# Side-chain replacements in an antibody Fv against a Rhizobiaceae protein

The target is a thiamine-binding protein domain-containing protein from Rhizobiaceae.

Target sequence, possibly a single domain: MTFDPLKALANYSQAECSVQFWVEGDAPSLFPSLEEAVIFARDNGAGWKDVEITVHLEREDISYATGKTRMLIETLRRRPT

Starting Fv, numbered sequentially along each chain: VH: QVQLQESGPGLVKPSETLSLTCTVSGFSVEDSRYHWVRQAPGKGLEWLGVIHDEENTMYNTPFTSRLTISVDTSKNQFSLKLSSVTAADTAVYYCARLRDLYLAHWGQGTLVTVSS VL: EIVLTQSPDFQSVTPKEKVTITCRASQSVDSFLHWYQQKPDQSPKLLIKHGTTLQSGIPSRFSGSGSGTDFTLTINSLEAEDAATYYCQQDYSLRATFGQGTKLEIK

Backbone model:
Amino acid sequence: MTFDPLKALANYSQAECSVQFWVEGDAPSLFPSLEEAVIFARDNGAGWKDVEITVHLEREDISYATGKTRMLIETLRRRPT
Amino acid sequence: QVQLQESGPGLVKPSETLSLTCTVSGFSVEDSRYHWVRQAPGKGLEWLGVIHDEENTMYNTPFTSRLTISVDTSKNQFSLKLSSVTAADTAVYYCARLRDLYLAHWGQGTLVTVSS
Amino acid sequence: EIVLTQSPDFQSVTPKEKVTITCRASQSVDSFLHWYQQKPDQSPKLLIKHGTTLQSGIPSRFSGSGSGTDFTLTINSLEAEDAATYYCQQDYSLRATFGQGTKLEIK
């Protein structure tokens, strides 16, 4: 029901993730964790309309569309660098 | 628990518009990519296009001038309109979720016949 | 566009034999290549995800291998219920594509 971005970041800290921008010809970029994928989406999303982050598990994928991706990015912004 | 179900007319006249709707239950239509795929009798699977969110679409190149895929988030549905149909558009049409939290999910398919 | 070419198009095989079906991509799809089984009058059914990952409920006689451009579906000790058409599918691109299919008959 309610998406918990802190729990997602913790649960998928060692899962391969991909970032796909919705642009003709773009290929997914692969990362070893959800946090790294979210950082990439945050830092490279300027000028893009939409982004999808997918967590690649052994027998299923979990996809985060625009709304959940924004929640993930906002969750990282609350952490000091 | 995710289910996809195609609905729409099974018979369409040549030159008219084929219109289908896929109803998604058990998951939000906003949170995944959704595809239309068709299969002419005795032939292989042909990808038609994909939608993600309300405005992000891509269409298979031969269909770019005739195909529209759209989403209605209030009804948790996405739809296909294929204009100017001919007998070559006779096929079983599937809606599908091919990438997501759940295993790949396909509707049962609906046969659309284009005939005068 | 990423074109997937399957081989063979058709094969008739005696039960309990081993079958190998190949899928070659026109450019690398990394691991984003999936295998489906389709029986007559049914929707496609996912067998193998990401080249090698056997889906829950699929018999262990099915296996997948490969990455990049060359992928293989292997069926060991065929059973009568394995008569179907098999498709590879890639989603490395937003423009997902399917192979042309391999029809498998069991004698």

All structures and binding outcomes here are computed, not measured.

## Design 1: heavy Met58Thr/Arg99His

Heavy Met58, in CDR-H2, grazes target Trp22 and Glu24, while heavy Arg99, in CDR-H3, brushes a patch including target His56 and Asp61. In brief, the prediction is far worse.

No reliable binding pose emerges. Losing a positive charge near Asp61 may matter, but the replacements cannot be separated. The starting Fv remains the parent, the design on which the next is built.

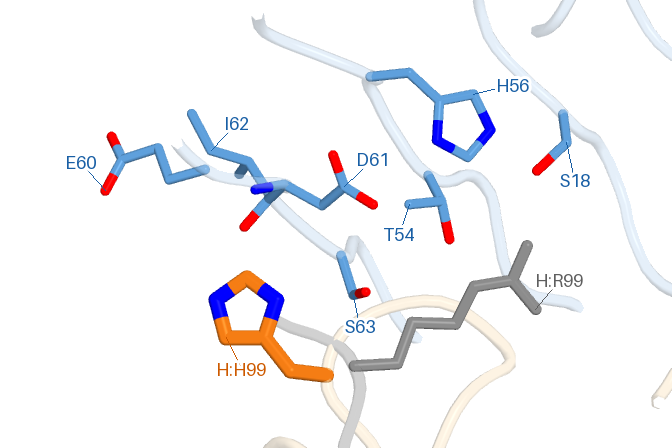
Heavy Arg99His near target His56, Asp61 and Ser63, with the old side chain gray, the new one orange and target residues blue. The close-ups each come from a single predicted structure, whose polar contacts are dashed; the text goes by what most predictions agree on, which may be fewer bonds.

## Design 2: heavy Asp31Glu/His52Arg/Tyr102Phe

Heavy Asp31, in CDR-H1, forms a salt bridge with target Lys68. Heavy His52, in CDR-H2, rests against target Trp22, Glu52 and Ala65, and heavy Tyr102 grazes target Glu60. The variant's predicted grip is about as tight as before, so the parent stays.

Heavy Glu31 keeps the bridge, heavy Arg52 pairs with Glu52 while still touching Trp22 and Ala65, and heavy Phe102 meets target Arg59. Largely preserved contacts probably explain the tolerance.

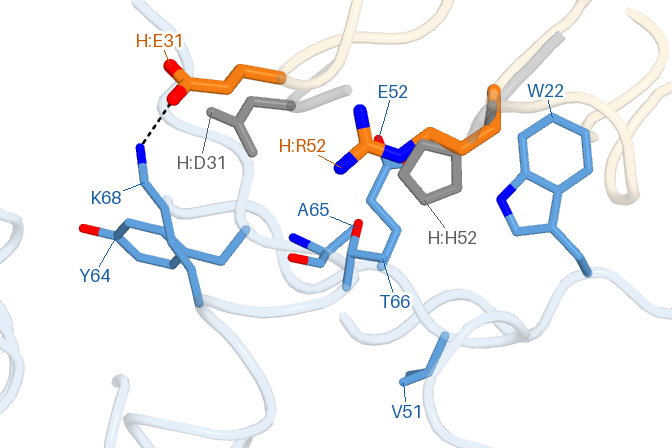
Heavy His52Arg/Asp31Glu with target Trp22, Glu52 and Lys68.

## Design 3: heavy Asp31Gln/Arg33Val/Tyr102Lys

Heavy Asp31 and Tyr102 change again, now with heavy Arg33, a CDR-H1 residue that lies against target Trp22 and forms a salt bridge with target Glu52. The predicted call is greatly reduced binding.

The complex cannot be placed with confidence. Valine has neither arginine's reach nor its charge, making it a plausible but unproven cause.

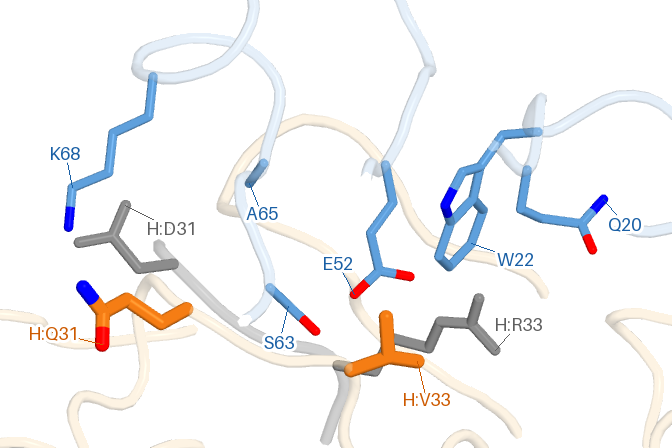
Heavy Arg33Val/Asp31Gln with target Trp22, Glu52 and Lys68.

## Design 4: heavy Asn56Asp/Arg99Glu

Heavy Asn56, in CDR-H2, touches target Trp22, and heavy Arg99 sits near target Asp61. Compared with the parent, these replacements produce looser predicted binding.

No dependable pose results. Both introduce negative charge toward an acidic surface, so repulsion is a reasonable inference.

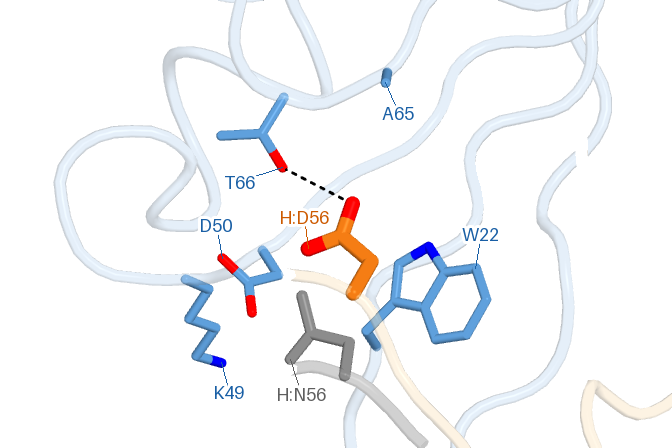
Heavy Asn56Asp with target Trp22, Lys49 and Asp50.

## Design 5: heavy Asn56Trp, light Leu94Thr

Heavy Asn56 and light Leu94, in CDR-L3, both contact target Trp22, and the leucine also meets target Gln20. Summed up, the modelled result is far worse.

The new contacts are uncertain. A bulky indole may crowd Trp22, or the smaller, polar threonine may leave it poorly covered.

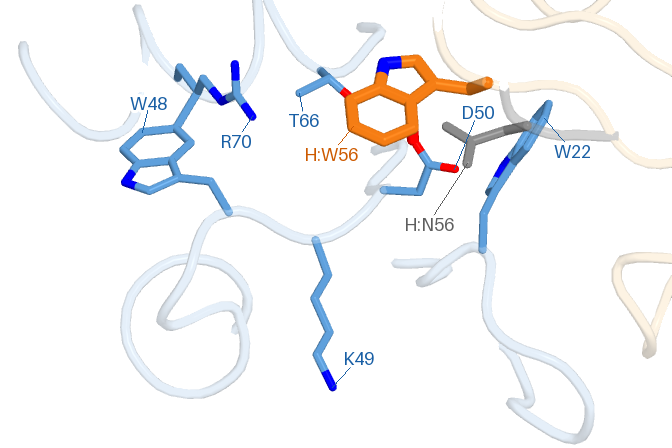
Heavy Asn56Trp with target Trp22, Asp50 and Thr66.

## Design 6: heavy Asp31Asn, light Tyr92Asn

Heavy Asp31 pairs with target Lys68, and light Tyr92, in CDR-L3, leans on target Ala27 and Pro28. This variant's computed grip is far tighter, and it becomes the parent.

The pose shifts. Heavy Asn31 touches target Ile62 and forms a backbone-to-backbone hydrogen bond with target Ser63. Heavy Glu30 takes over Lys68, heavy His52 gains target Ser63 and Tyr64, and light Asn92 makes only glancing contact. Shedding a charge, a bulky ring or both may let the heavy chain settle against this target strand.

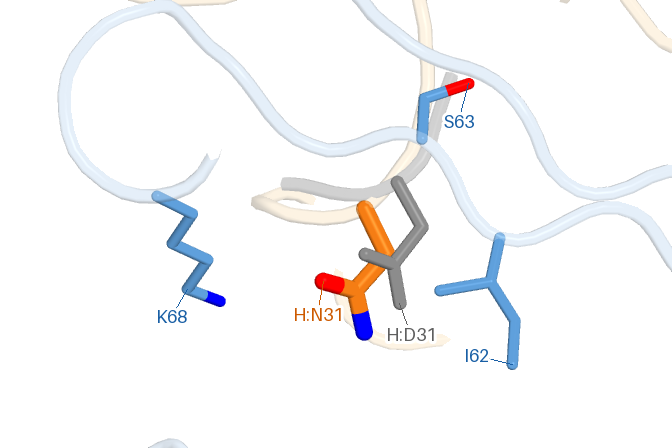
Heavy Asp31Asn with target Ile62, Ser63 and Lys68, the old binder overlaid on the new pose.

## Design 7: heavy His52Ser/Asn56Arg

Heavy His52 now hydrogen-bonds to target Glu52 and the Ser63 backbone, and heavy Asn56 to target Thr66. Both touch target Trp22. The prediction is a large reduction in binding.

In a shifted pose, heavy Ser52 retains only Trp22, while heavy Arg56 pairs with target Asp50. Serine is probably too short to replace histidine's network, and the new salt bridge apparently cannot compensate.

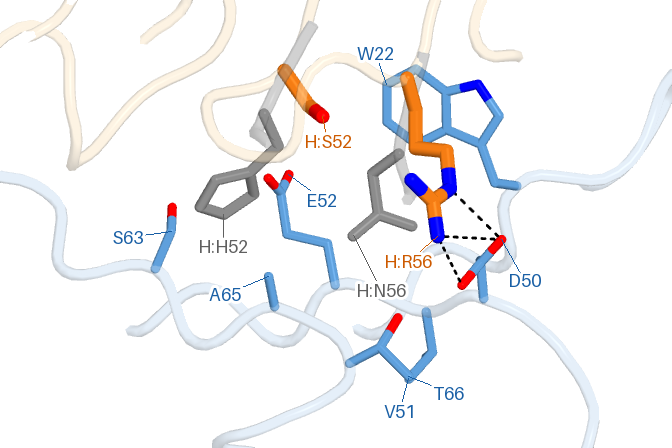
Heavy His52Ser/Asn56Arg with target Trp22, Asp50 and Glu52.

## Design 8: heavy Phe27Tyr/His52Phe

Heavy Phe27, in CDR-H1, contacts target Glu60, and heavy His52 bonds to target Glu52 and Ser63. Relative to the parent, the pair produces much looser modelled binding.

The pose moves, heavy Tyr27 has no stable contact, and heavy Asn31 loses its backbone bond. Heavy Phe52 still meets target Trp22, Glu52 and Ala65, but its ring cannot form histidine's hydrogen bonds, suggesting that packing alone is insufficient.

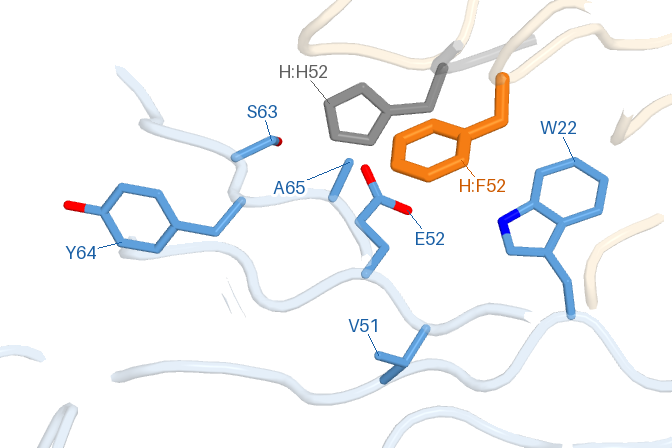
Heavy His52Phe with target Trp22, Glu52 and Ser63.

## Design 9: heavy Asn56Met, light Phe32Glu

Heavy Asn56 contacts target Trp22 and Thr66, while light Phe32, in CDR-L1, rests on target Pro28. In a word, the prediction is neutral, and the parent stays.

Heavy Met56 spreads across target Trp22, Asp50, Glu52 and Ala65, whereas light Glu32 finds no lasting partner. A gain may offset a loss, or both replacements may matter little.

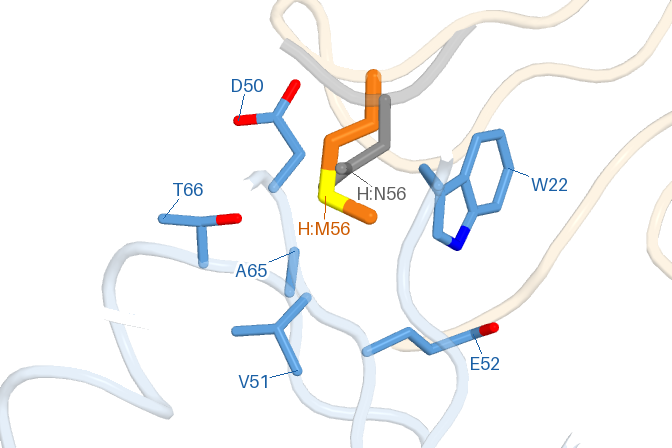
Heavy Asn56Met with target Trp22, Asp50, Glu52 and Ala65.

## Design 10: heavy Arg33Ser/His52Asp/Leu101Phe

Heavy Arg33 and His52 both engage target Trp22 and Glu52, and heavy Leu101, in CDR-H3, touches target His56. The computed verdict is sharply reduced binding.

No convincing pose is found. Removing a positive partner of Glu52 while placing an acid beside it is likely unfavorable, although the phenylalanine may contribute.

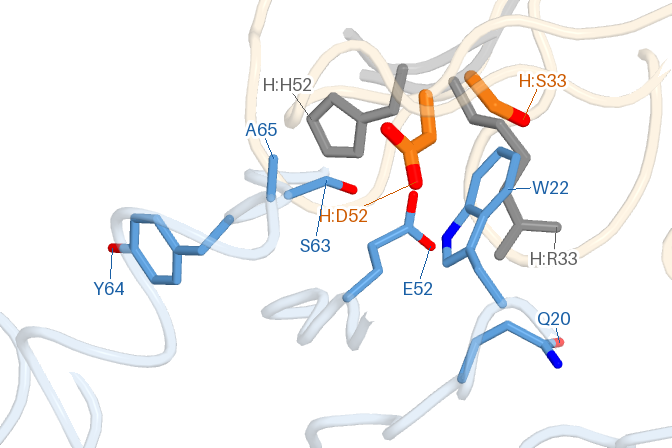
Heavy His52Asp/Arg33Ser overlaid on the parent's pose, with target Trp22 and Glu52.

## Design 11: heavy Ser32His/Asn56Arg/Asp100Leu

Heavy Ser32 grazes target Ser63, heavy Asn56 contacts target Trp22 and Thr66, and heavy Asp100, in CDR-H3, bonds through its backbone to target Asp61. Compared with the parent, these replacements produce tighter predicted binding, and all are carried forward.

Heavy Arg56 keeps the asparagine's contacts and adds target Glu52 and a hydrogen bond to the target Val51 backbone. Heavy Leu100 keeps the backbone bond and gains target His56, while heavy His32 only skims target Glu60 and Asp61. Added packing and less charge repulsion may both help. Heavy Arg56 also appeared in design 7, which points to heavy His52Ser as the likelier problem there.

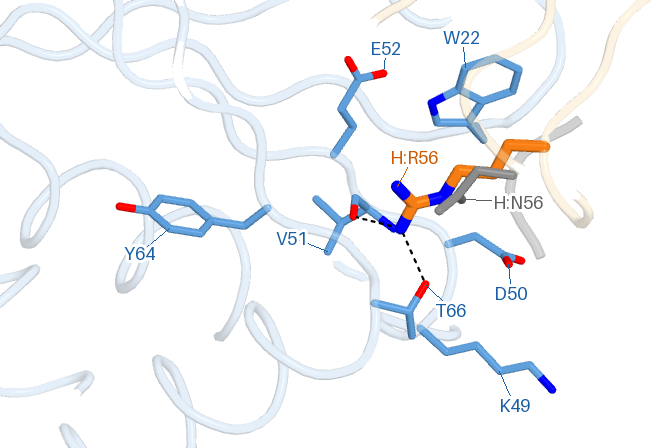
Heavy Asn56Arg with target Trp22, Val51, Glu52 and Thr66.

## Design 12: heavy Asn31Thr/Arg99Phe, light Ser93Tyr

Heavy Arg99 now hydrogen-bonds to the backbone of target Leu57, Glu58 and Arg59 and forms a salt bridge with target Glu60. Heavy Asn31 touches target Ser63, and light Ser93 touches target Gly25. Put briefly, the expected result is far worse.

Heavy Phe99 contacts only target Asp61. Heavy Thr31 makes a backbone bond with Ser63 and light Tyr93 broadens its contacts, so the lost arginine network is the likeliest cause.

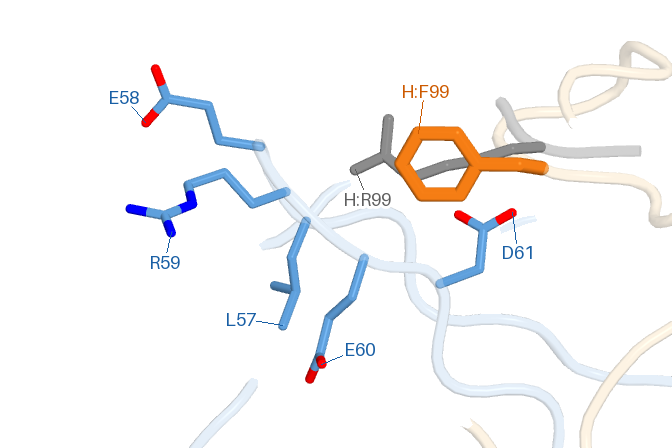
Heavy Arg99Phe with target Leu57 through Asp61.

## Design 13: heavy Arg99Pro/Leu100Ile, light Asn92Arg

Heavy Arg99 holds target Leu57 through Asp61, heavy Leu100 meets target His56 and Asp61, and light Asn92 skims target Asp26 through Pro28. The variant's modelled grip is far looser.

Heavy Pro99 makes no persistent contact, heavy Ile100 touches target Pro28 instead, and light Arg92 meets target Ala27. Proline removes arginine's hydrogen bonds and may also reshape CDR-H3.

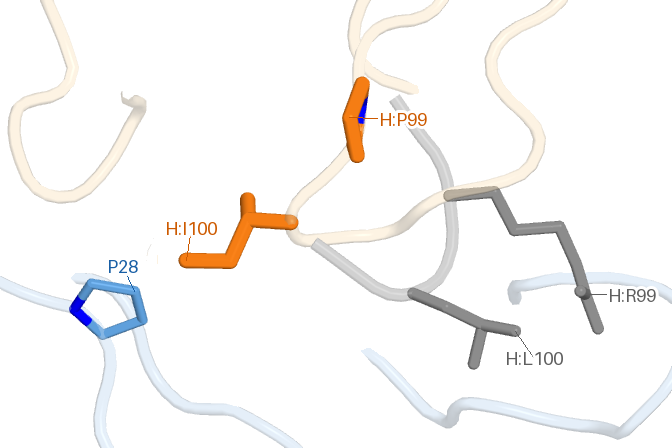
Heavy Arg99Pro/Leu100Ile with target Pro28, the old binder overlaid on the new pose.

## Design 14: heavy His32Ser, light Asn92Tyr/Arg95Leu

Heavy His32 and light Asn92, both in marginal contact, revert to their starting residues. Light Arg95, in CDR-L3, forms a salt bridge with target Glu24. The predicted call is reduced binding.

Light Leu95 still touches Glu24 but cannot pair with its charge. Light Tyr92 meets target Ala27, and heavy Ser32 grazes target Ser63. The missing bridge may explain the decline, though either reversion could share responsibility.

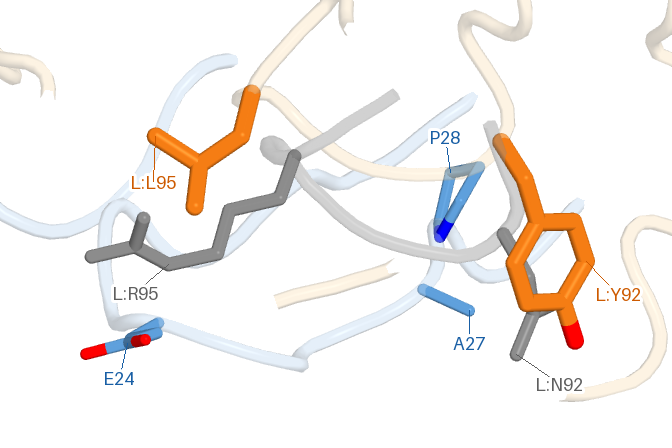
Light Asn92Tyr/Arg95Leu with target Glu24, Ala27 and Pro28.

## Design 15: heavy Phe27Lys/Arg33His, light Ser93Lys

Heavy Phe27 brushes target Glu60, heavy Arg33 engages target Trp22 and Glu52, and light Ser93 touches target Gly25. Against the parent, this set produces far looser computed binding.

The pose is unresolved. Histidine, shorter and mostly neutral, probably cannot sustain the Glu52 salt bridge, though the lysines' effects are unknown.

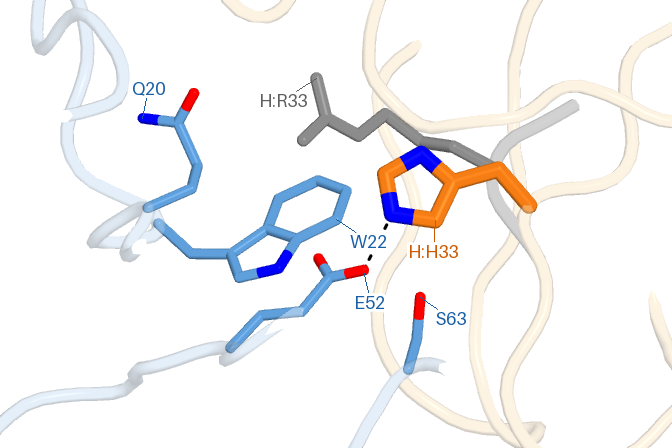
Heavy Arg33His with target Gln20, Trp22 and Glu52.

## Design 16: heavy Arg97Glu, light Ser93Arg

Heavy Arg97, in CDR-H3, forms a salt bridge with target Glu60, and light Ser93 lies against target Gly25. In a word, the prediction is worse.

Heavy Glu97 disengages, while light Arg93 bonds to the Gly25 backbone and reaches target Asp26. Charge reversal near Glu60 probably outweighs those additions.

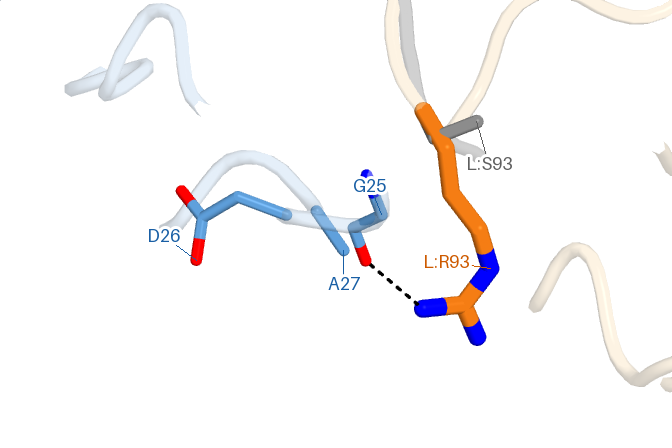
Light Ser93Arg with target Gly25, Asp26 and Ala27.

## Heavy Asp31Asn/Ser32His/Asn56Arg/Asp100Leu, light Tyr92Asn

Design 11 is the best overall. It is predicted to bind far better than the starting Fv, with moderate confidence in its modelled interface.

Final sequence: VH: QVQLQESGPGLVKPSETLSLTCTVSGFSVENHRYHWVRQAPGKGLEWLGVIHDEERTMYNTPFTSRLTISVDTSKNQFSLKLSSVTAADTAVYYCARLRLLYLAHWGQGTLVTVSS VL: EIVLTQSPDFQSVTPKEKVTITCRASQSVDSFLHWYQQKPDQSPKLLIKHGTTLQSGIPSRFSGSGSGTDFTLTINSLEAEDAATYYCQQDNSLRATFGQGTKLEIK

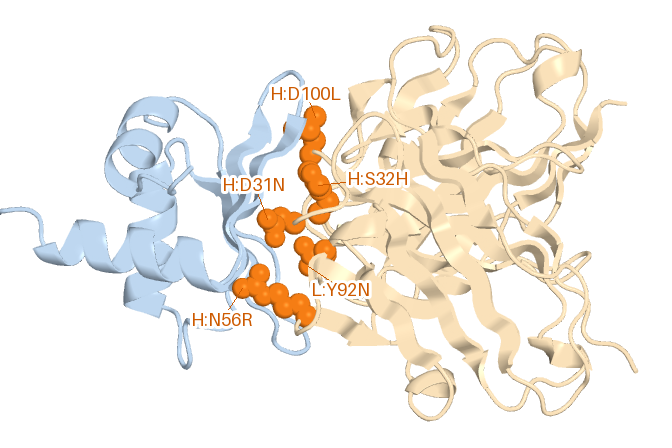
The final complex, with the target pale blue, the binder pale orange and side chains that differ from the start as orange spheres.

## What this target wants from a binder

The predictions favor positive side chains facing the target's acids: heavy Arg33 at Glu52, heavy Arg97 and Arg99 at Glu60, and light Arg95 at Glu24. Around target Trp22, they favor hydrophobic packing from heavy Val50 and light Leu94, and a sizeable hydrogen-bond donor, histidine or arginine, at heavy 52. Long, flexible arginine or methionine is accommodated at heavy 56.

The predicted gains come with neutral asparagine at heavy 31 alongside a smaller residue at light 92, and with hydrophobic leucine at heavy 100 alongside heavy Arg56 and His32. Because replacements always come in groups, these individual preferences are inferences.

The predictions disfavor removing the salt-bridging arginines, placing small or nonpolar residues at heavy 52, putting tryptophan at heavy 56, and introducing acids at heavy 52, 56, 97 or 99.